# Fitting a minibinder to ribosomal protein uL18

The surface this binder covers is a sheet of strands, with exposed aromatic side chains in the middle and polar loops around the edge. It belongs to large ribosomal subunit protein uL18 from the Patescibacteria group.

Target sequence: MTTKMNKRINSQRRAKRNRAKLELEWTDRPRLSVFISNNHVYGQIIDDKKGVTLVSANDKEIEKTGGKNIEISQKVGELLGQKAKDKKINSVVFDRGAKRYHGRVKALAEGARKELSF

The 80-residue minibinder starts as: DEYDDIFMEAMDVMTELVDVDDGTSRRTRRRIVRKAIKVLRKLSRFKKRSKKLDEDDLDILRRMSRTIEINARALAASLQ

A model of the two together, with the target as the first chain:
Amino acid sequence: MTTKMNKRINSQRRAKRNRAKLELEWTDRPRLSVFISNNHVYGQIIDDKKGVTLVSANDKEIEKTGGKNIEISQKVGELLGQKAKDKKINSVVFDRGAKRYHGRVKALAEGARKELSF
Amino acid sequence: DEYDDIFMEAMDVMTELVDVDDGTSRRTRRRIVRKAIKVLRKLSRFKKRSKKLDEDDLDILRRMSRTIEINARALAASLQ
Repeated sequence: MTTKMNKRINSQRRAKRNRAKLELEWTDRPRLSVFISNNHVYGQIIDDKKGVTLVSANDKEIEKTGGKNIEISQKVGELLGQKAKDKKINSVVFDRGAKRYHGRVKALAEGARKELSF
Repeated sequence: DEYDDIFMEAMDVMTELVDVDDGTSRRTRRRIVRKAIKVLRKLSRFKKRSKKLDEDDLDILRRMSRTIEINARALAASLQ
């Protein structure tokens, strides 16, 4: 196997384990999901029973007064948490997908934790 | 880059889908559904065409596609 293929297999295994854990935890709680590109961050809270998105927040909603990607990600998380509070959502299951808990993913999660339990 | 551009288009329509409420006109709902279909086609073609996406990025695009499809289907049902 090539190095590229080994990384893909390991990423797939990590994502599969995370999904299995989430399926055990989220039967009663909506799921907070994070999507990241080089220049964009998007967070959403999904009702997995209905399949619909309840609230979302993204980097274009954040005023970028000298902010860095980490700081912007934290503010996206804070906005997501505030929107969730406005809809009486207090507890979620965190779904980072295949990404590790660091950098912008961590920043968004820490921002959301100001209003959300997970 | 092309990945970042399609990500932004997907993010924009996902946000529009979430922001629909009782005050959103039928004309606006139809426009959002049509935009969602267009973005889904772009995502499908990009996933097939791109040879450099790692599995994490492919997972992101697959999840965005599923989110758009489910929420757009719900919105389209509200128009019937």

The binder meets the sheet with helices 1 and 3. All structures and binding changes here are computed from modelled interfaces, not measured. Each variant is compared with the parent sequence, meaning the best design so far. Residues belong to the binder unless identified as the target's.

## Variant 1

Imagine the parent sequence with Phe7Leu + Asp12Phe + Met14Tyr + Glu55Ser. How would its affinity compare?

Predicted affinity is far lower. In the parent, Phe7 and Met14 rest against target Phe35, Asp12 forms a salt bridge with target Lys60, and Glu55 hydrogen-bonds to target Gln12. Losing a ring and a charge pair could be costly, but the variant cannot be placed reliably, so its contacts are unknown.

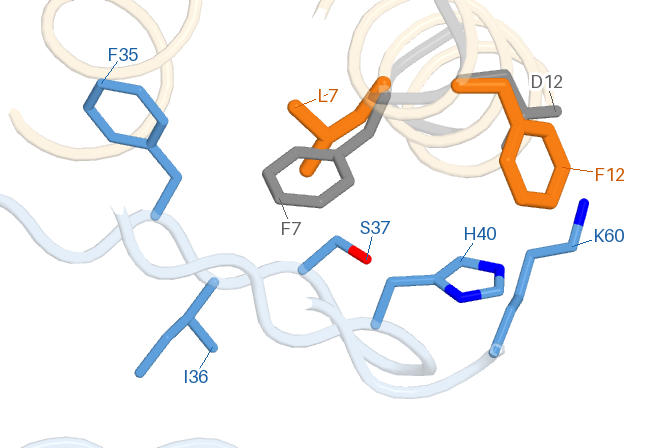
Phe7Leu and Asp12Phe on the parent's pose near target Phe35 and Lys60, with old side chains gray, new ones orange and target residues blue. Each close-up shows one of several predicted models, with close polar atoms joined by dashes; the text follows the consensus of the predictions, so the two can differ.

## Variant 2

Does Leu53Ile + Asp57Leu enhance binding?

No, modelled binding falls sharply. Loop position 53 makes no lasting target contact, and position 57 only grazes target Lys99, before and after. Farther away, Asn71 loses a hydrogen bond to target Thr53. The contacts do not explain so large a drop.

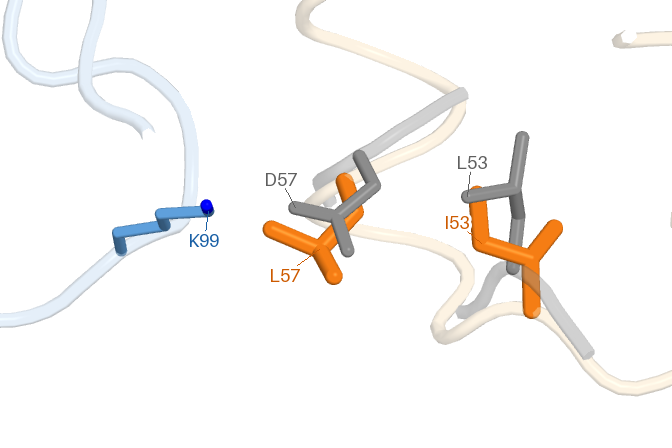
Asp57Leu and Leu53Ile, with target Lys99.

## Variant 3

Would dropping Met8Tyr + Met14Tyr + Thr15His + Asp59Trp from the panel mean missing a better binder?

No, predicted binding declines steeply. The three original helix 1 residues contact target His40, Phe35, Tyr42 and Asn58, while Asp59 brushes target Arg19. Four bulkier side chains may crowd the interface, though no dependable pose is available to show it.

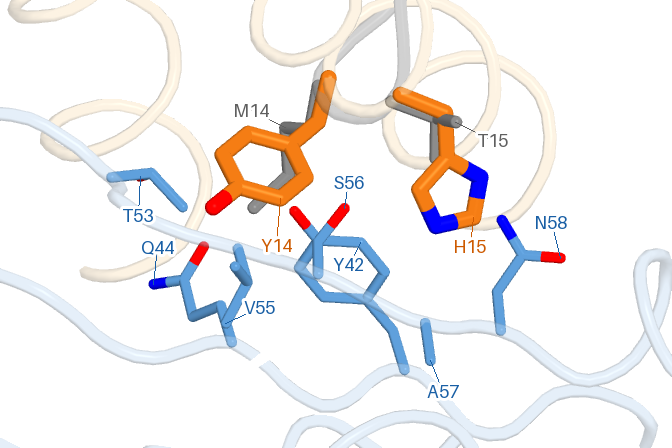
Met14Tyr and Thr15His on the parent's pose, near target Tyr42 and Asn58.

## Variant 4

Is binding gained or reduced with Phe7Leu + Arg63Tyr?

It is predicted to be greatly reduced. Phe7 spans target Phe35, Ile36, Ser37 and His40, whereas leucine reaches only the first. Arg63, on helix 3, engages target Ser33, Phe35 and Asp95, whereas tyrosine meets target Ile46 in a shifted pose. Either mutation could loosen the fit.

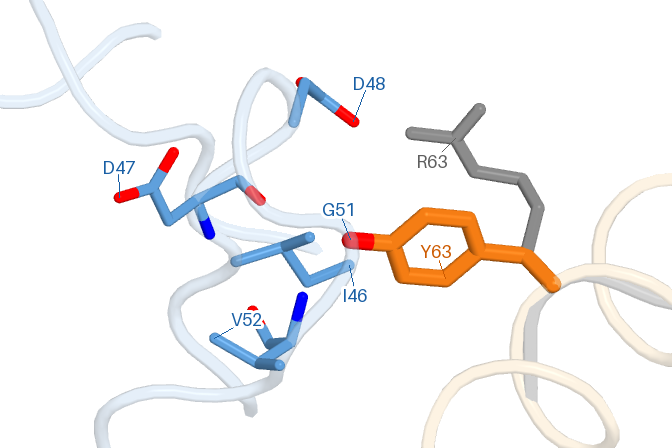
Arg63Tyr near target Ile46, with the parent laid onto the new pose.

## Variant 5

Suppose only Val18Tyr + Thr67Tyr changes. What happens to affinity?

Computed affinity is much lower. Tyr18 adds a hydrogen bond to the backbone of target Leu54, and Tyr67 trades threonine's bond to target Gln44 for one to target Thr53. However, Thr15, Arg63 and Ile70 each lose a contact, suggesting that the large rings disturb the surrounding fit.

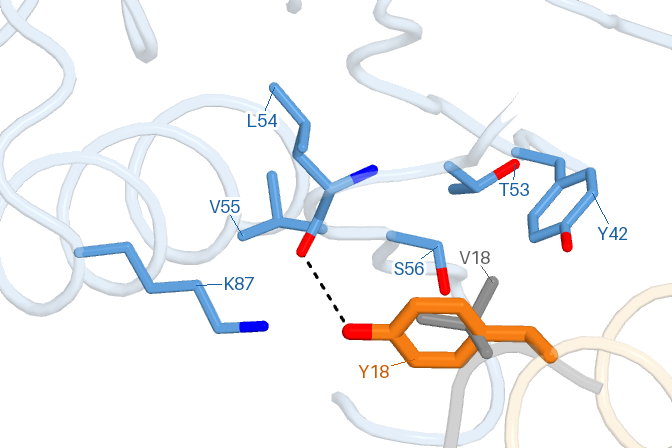
Val18Tyr beside target Thr53, Leu54 and Val55.

## Variant 6

Does Met14Phe + Asp56Asn + Arg63Ile + Met64Leu strengthen binding?

No, it is expected to weaken binding greatly. The binder shifts, and positions 14, 63 and 64 all leave target Phe35 for neighbouring strands. Position 56 loses its bond to target Ser11, and Asp4 loses two bonds to the target backbone. Hydrophobic character alone seems insufficient to preserve the packing.

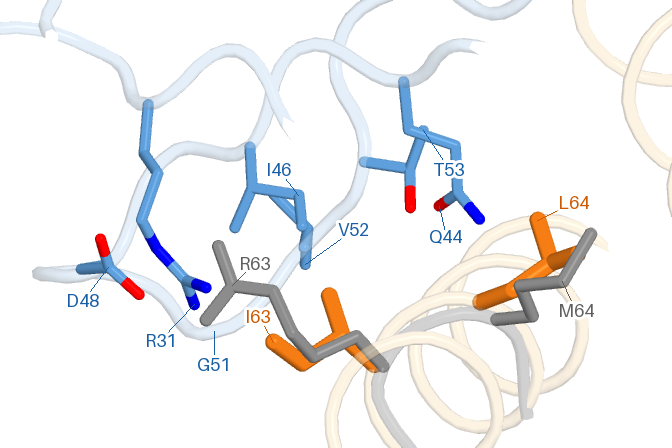
Arg63Ile and Met64Leu near target Ile46, Val52 and Thr53, with the parent laid onto the new pose.

## Variant 7

If Met11Asp + Glu55Lys + Arg63Lys + Asn71Asp is left out, is a better binder overlooked?

No, it is predicted to bind far worse, and no reliable pose emerges. Met11 normally nestles among target His40, Tyr42, Asn58 and Lys60. A short, charged aspartate plausibly fills that space poorly, but the four mutations cannot be separated.

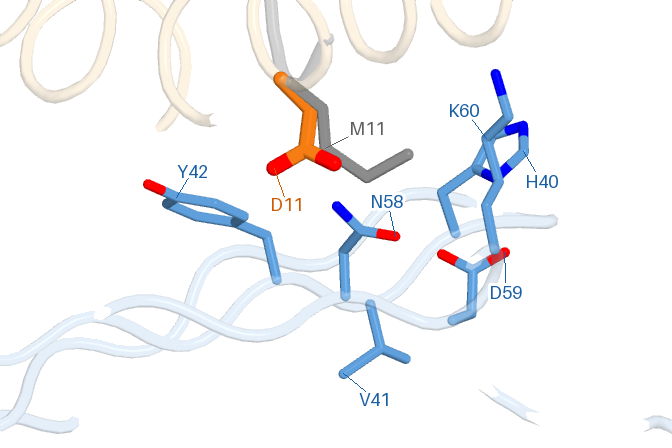
Met11Asp on the parent's pose, among target His40, Tyr42, Asn58 and Lys60.

## Variant 8

Does binding rise or fall with Asp1Ser + Phe7Tyr + Asp12Asn + Asp57Ile?

Modelled binding falls a long way. Tyr7 keeps the ring's packing and adds a bond to the backbone of target Phe35, but Asp4 loses three hydrogen bonds. Neutral Asn12 also gives up the salt bridge to target Lys60. These polar losses may outweigh the gains. Positions 1 and 57 have little contact to lose.

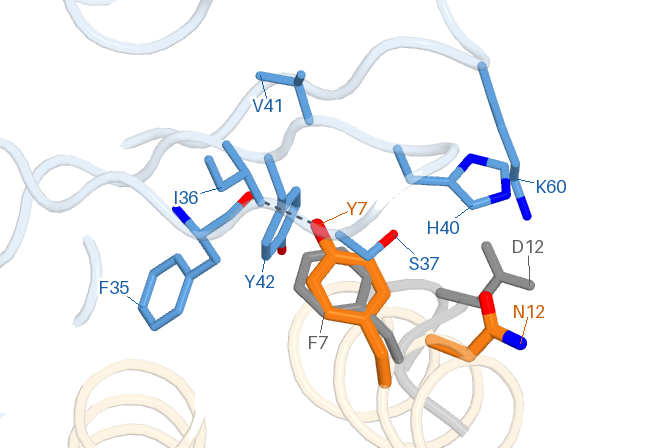
Phe7Tyr and Asp12Asn, with target Phe35, His40 and Lys60.

## Variant 9

Picture the parent sequence with Lys51Pro + Glu55Asp. Where does its affinity stand?

Predicted affinity is roughly unchanged, and the parent stays. Loop residue 51 loses a glancing contact with target Lys4, and the shorter Asp55 no longer bonds to target Gln12. Both contacts therefore appear dispensable.

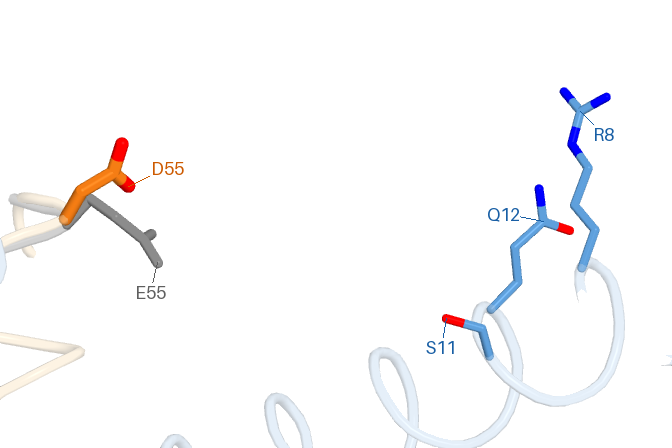
Glu55Asp near target Arg8, Ser11 and Gln12.

## Variant 10

Does Val18Thr + Glu55Ile + Arg63Trp + Ile70Met improve binding?

No, computed binding is far weaker. Thr18 loses valine's packing against target Thr53 and Val55, Ile55 makes no lasting contact, and Met70 only skims target Gly51. Trp63 lies against target Ile46 without arginine's polar interactions. Several losses probably add up.

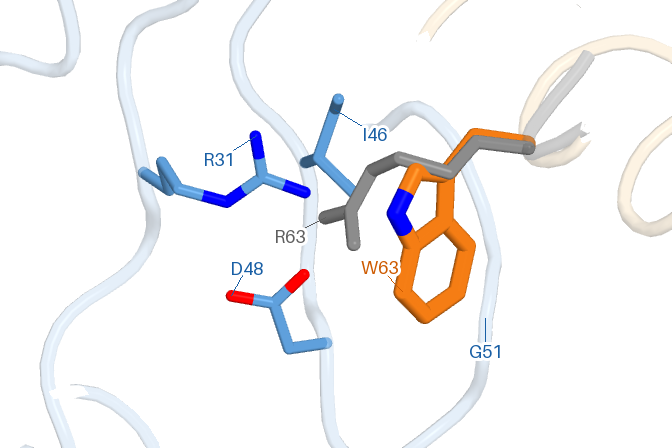
Arg63Trp near target Arg31 and Ile46, with the parent laid onto the new pose.

## Variant 11

Would skipping Leu53Gln + Arg63Asn mean passing over a better binder?

No, predicted binding declines. Position 53 stays off the interface. Asn63 still touches target Phe35 but loses the links to target Ser33 and Asp95, while Asn71 loses both bonds to target Thr53. Arginine's reach may help seat helix 3.

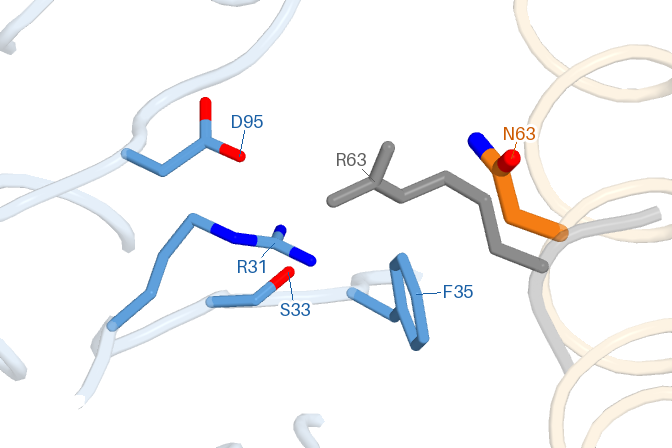
Arg63Asn among target Ser33, Phe35 and Asp95.

## Variant 12

Is binding gained or reduced with Asp4Met + Asp59Glu?

It is heavily reduced in the prediction, with no trustworthy pose. The parent's Asp4 hydrogen-bonds to target Ser37 and Asn39 and to the backbone of target Asn38 and Asn39. Methionine cannot reproduce that network, making it a likelier cause than the conservative mutation at 59.

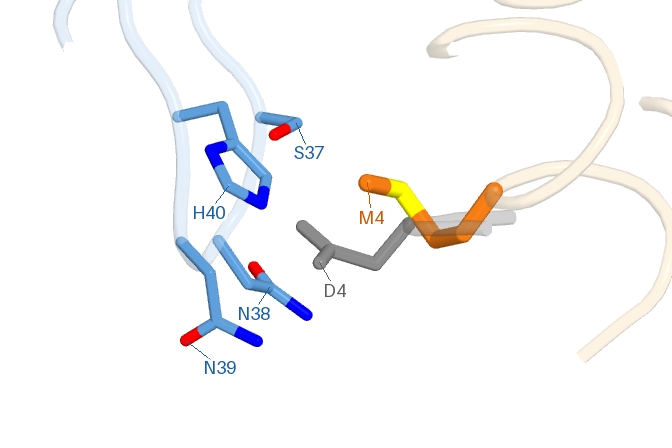
Asp4Met beside target Ser37, Asn38 and Asn39.

## Variant 13

Imagine introducing Phe7Tyr + Met11Phe + Asp57Tyr + Asn71Ser. How would affinity compare?

Expected affinity is far lower. The binder moves, taking Tyr7 to target Tyr42 and Phe11 to target Ser56 and Glu61, while Tyr57 settles against target Phe35. Ser71 loses hold of target Thr53, and Asp4 loses its bonds to the target backbone. The new rings apparently cannot compensate.

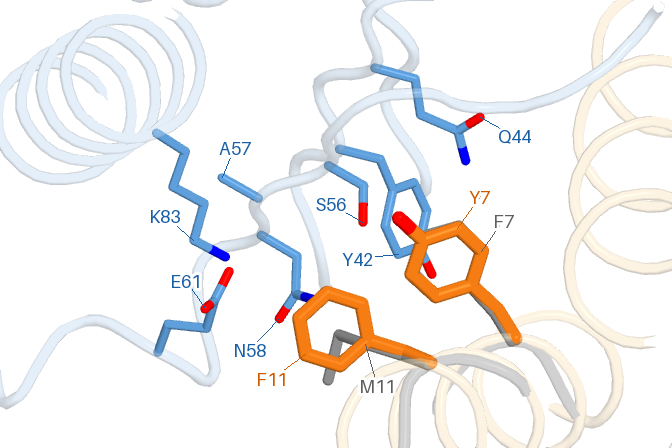
Met11Phe and Phe7Tyr near target Tyr42, Ser56 and Glu61, with the parent laid onto the new pose.

## Variant 14

Does Asp4Gln + Asn71Met enhance binding?

No, predicted binding drops sharply. Gln4 retains only part of aspartate's network, and Met71 touches target Thr53 without hydrogen-bonding to it. New salt bridges, from Asp56 to target Arg14 and from Asp57 to target Lys99, seem unable to offset those losses.

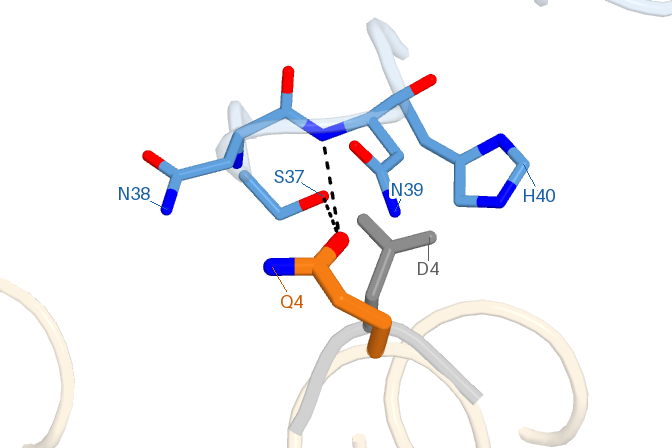
Asp4Gln beside target Ser37, Asn38 and Asn39.

## Variant 15

Would dropping Ile70Ser + Asn71Asp mean missing a better binder?

Yes, it is predicted to bind better and becomes the parent sequence. Ser70 replaces isoleucine's packing at target Gly51 with a hydrogen bond to its backbone. Asp71 keeps both bonds to target Thr53 and adds packing there and at target Val52. Short polar groups plausibly suit this exposed strand, though neither mutation is tested alone.

Elsewhere, Arg63 loses its salt bridge to target Asp95. Asp56 and Asp57 gain the same bridges as in variant 14, so those alone do not ensure improvement.

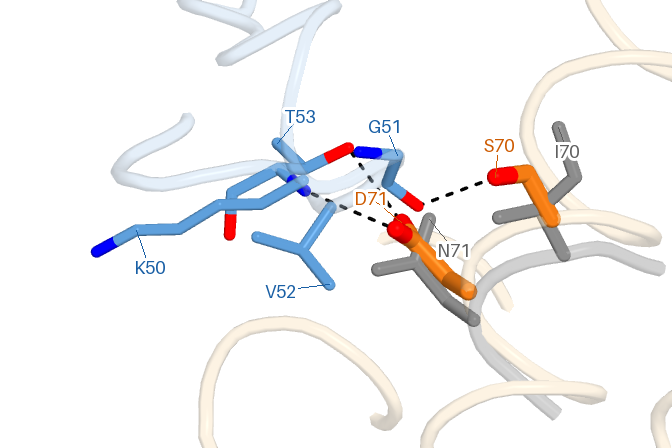
Asn71Asp and Ile70Ser along target Gly51, Val52 and Thr53.

## Variant 16

Does binding rise or fall with Asp59Ser + Asp71Ile?

Modelled binding falls far below the new parent's. There, Asp59 bonds to the backbone of target Ala98, a contact that serine loses. Ile71 has no hydrogen-bonding side chain and scarcely reaches target Thr53. Helix 3 thus appears to lose two attachments.

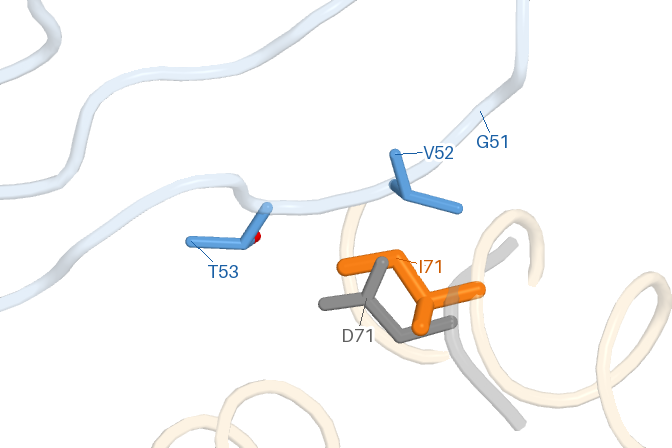
Asp71Ile beside target Val52 and Thr53.

## Variant 17

Suppose the parent sequence carries Met8Ser + Lys42Glu. How does affinity compare?

Predicted affinity is comparable, so the parent stays. Ser8 still touches target His40 and adds a bond to target Lys60, while Asp71 loses contact with target Val52. Position 42, on helix 2, makes no lasting contact either way. Methionine's bulk seems unnecessary at 8.

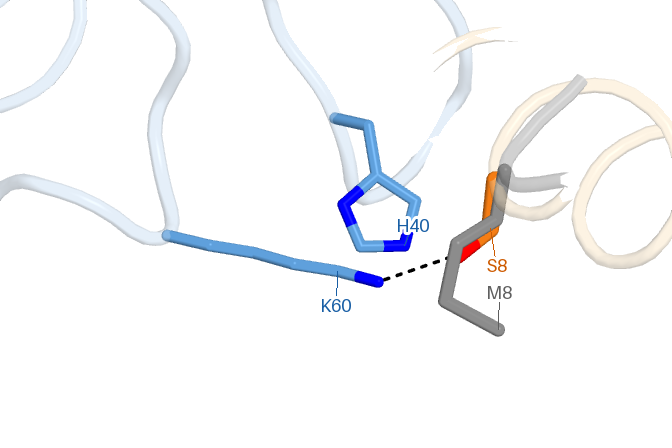
Met8Ser with target His40 and Lys60.

## Variant 18

Does Tyr3Phe + Met8Ser + Asp56Glu + Asp57Asn enhance binding?

Yes, predicted binding improves, and all four mutations are kept. Phe3 meets target Ser37 as tyrosine does, and Ser8 again bonds to target Lys60. The longer Glu56 leaves target Ser11 and Arg14 to lie against target Ala98 and Lys99, taking over the salt bridge that position 57 gives up. This rearrangement may help, although Ile60 loses some packing and no single mutation can be credited.

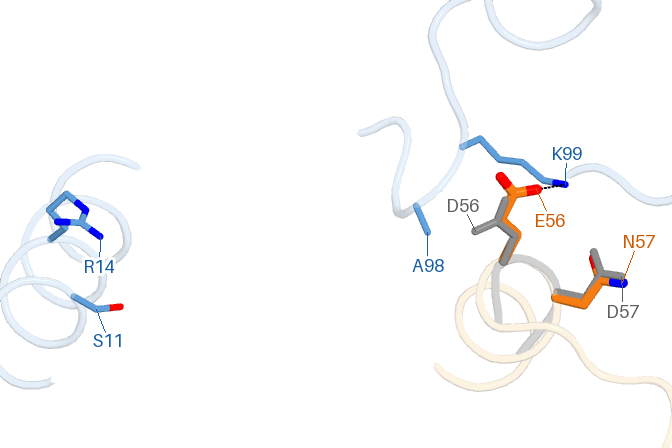
Asp56Glu and Asp57Asn, with target Ser11, Arg14, Ala98 and Lys99.

## What the target wants

Variant 18 is the best design, predicted to bind far better than the start. It carries Tyr3Phe + Met8Ser + Asp56Glu + Asp57Asn + Ile70Ser + Asn71Asp.

Final sequence: DEFDDIFSEAMDVMTELVDVDDGTSRRTRRRIVRKAIKVLRKLSRFKKRSKKLDEENLDILRRMSRTIESDARALAASLQ

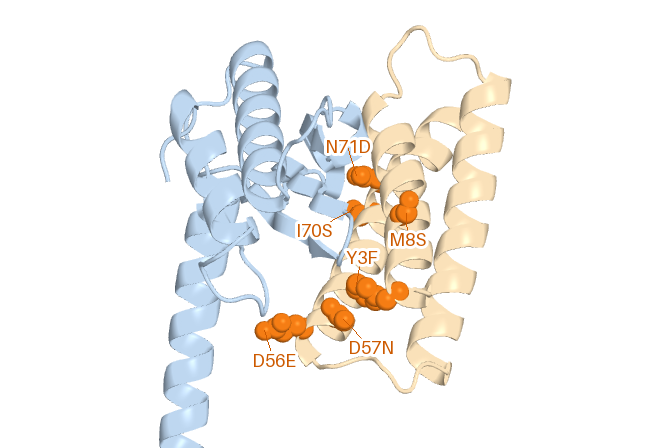
The final complex, with the target pale blue, the binder pale orange and side chains that differ from the start as orange spheres.

Because the mutations come in groups, preferences at single positions are inferences. The predictions favor a hydrophobic centre of Phe7, Met11, Met14 and Met64 over target Phe35, His40 and Tyr42, with compact Val18 alongside. They also favor the long Arg63, which both lies against target Phe35 and bonds to target Ser33.

Around that centre, they favor polar side chains of suitable length. On helix 1, Asp4 holds the target loop at Asn38 and Asn39, Asp12 pairs with target Lys60, and Thr15 bonds to target Asn58. On helix 3, acidic residues at 56 and 59 meet target Lys99 and Ala98, Thr67 bonds to target Gln44, and Ser70 and Asp71 hold target Gly51 and Thr53. Positions 8, 42, 51 and 55 tolerate at least some change.

The predictions disfavor adding bulky rings across the interface, replacing Phe7 or Arg63, and placing hydrophobic residues at 4, 57 or 71. A new contact appears to be worth little when the surrounding fit is lost to make it.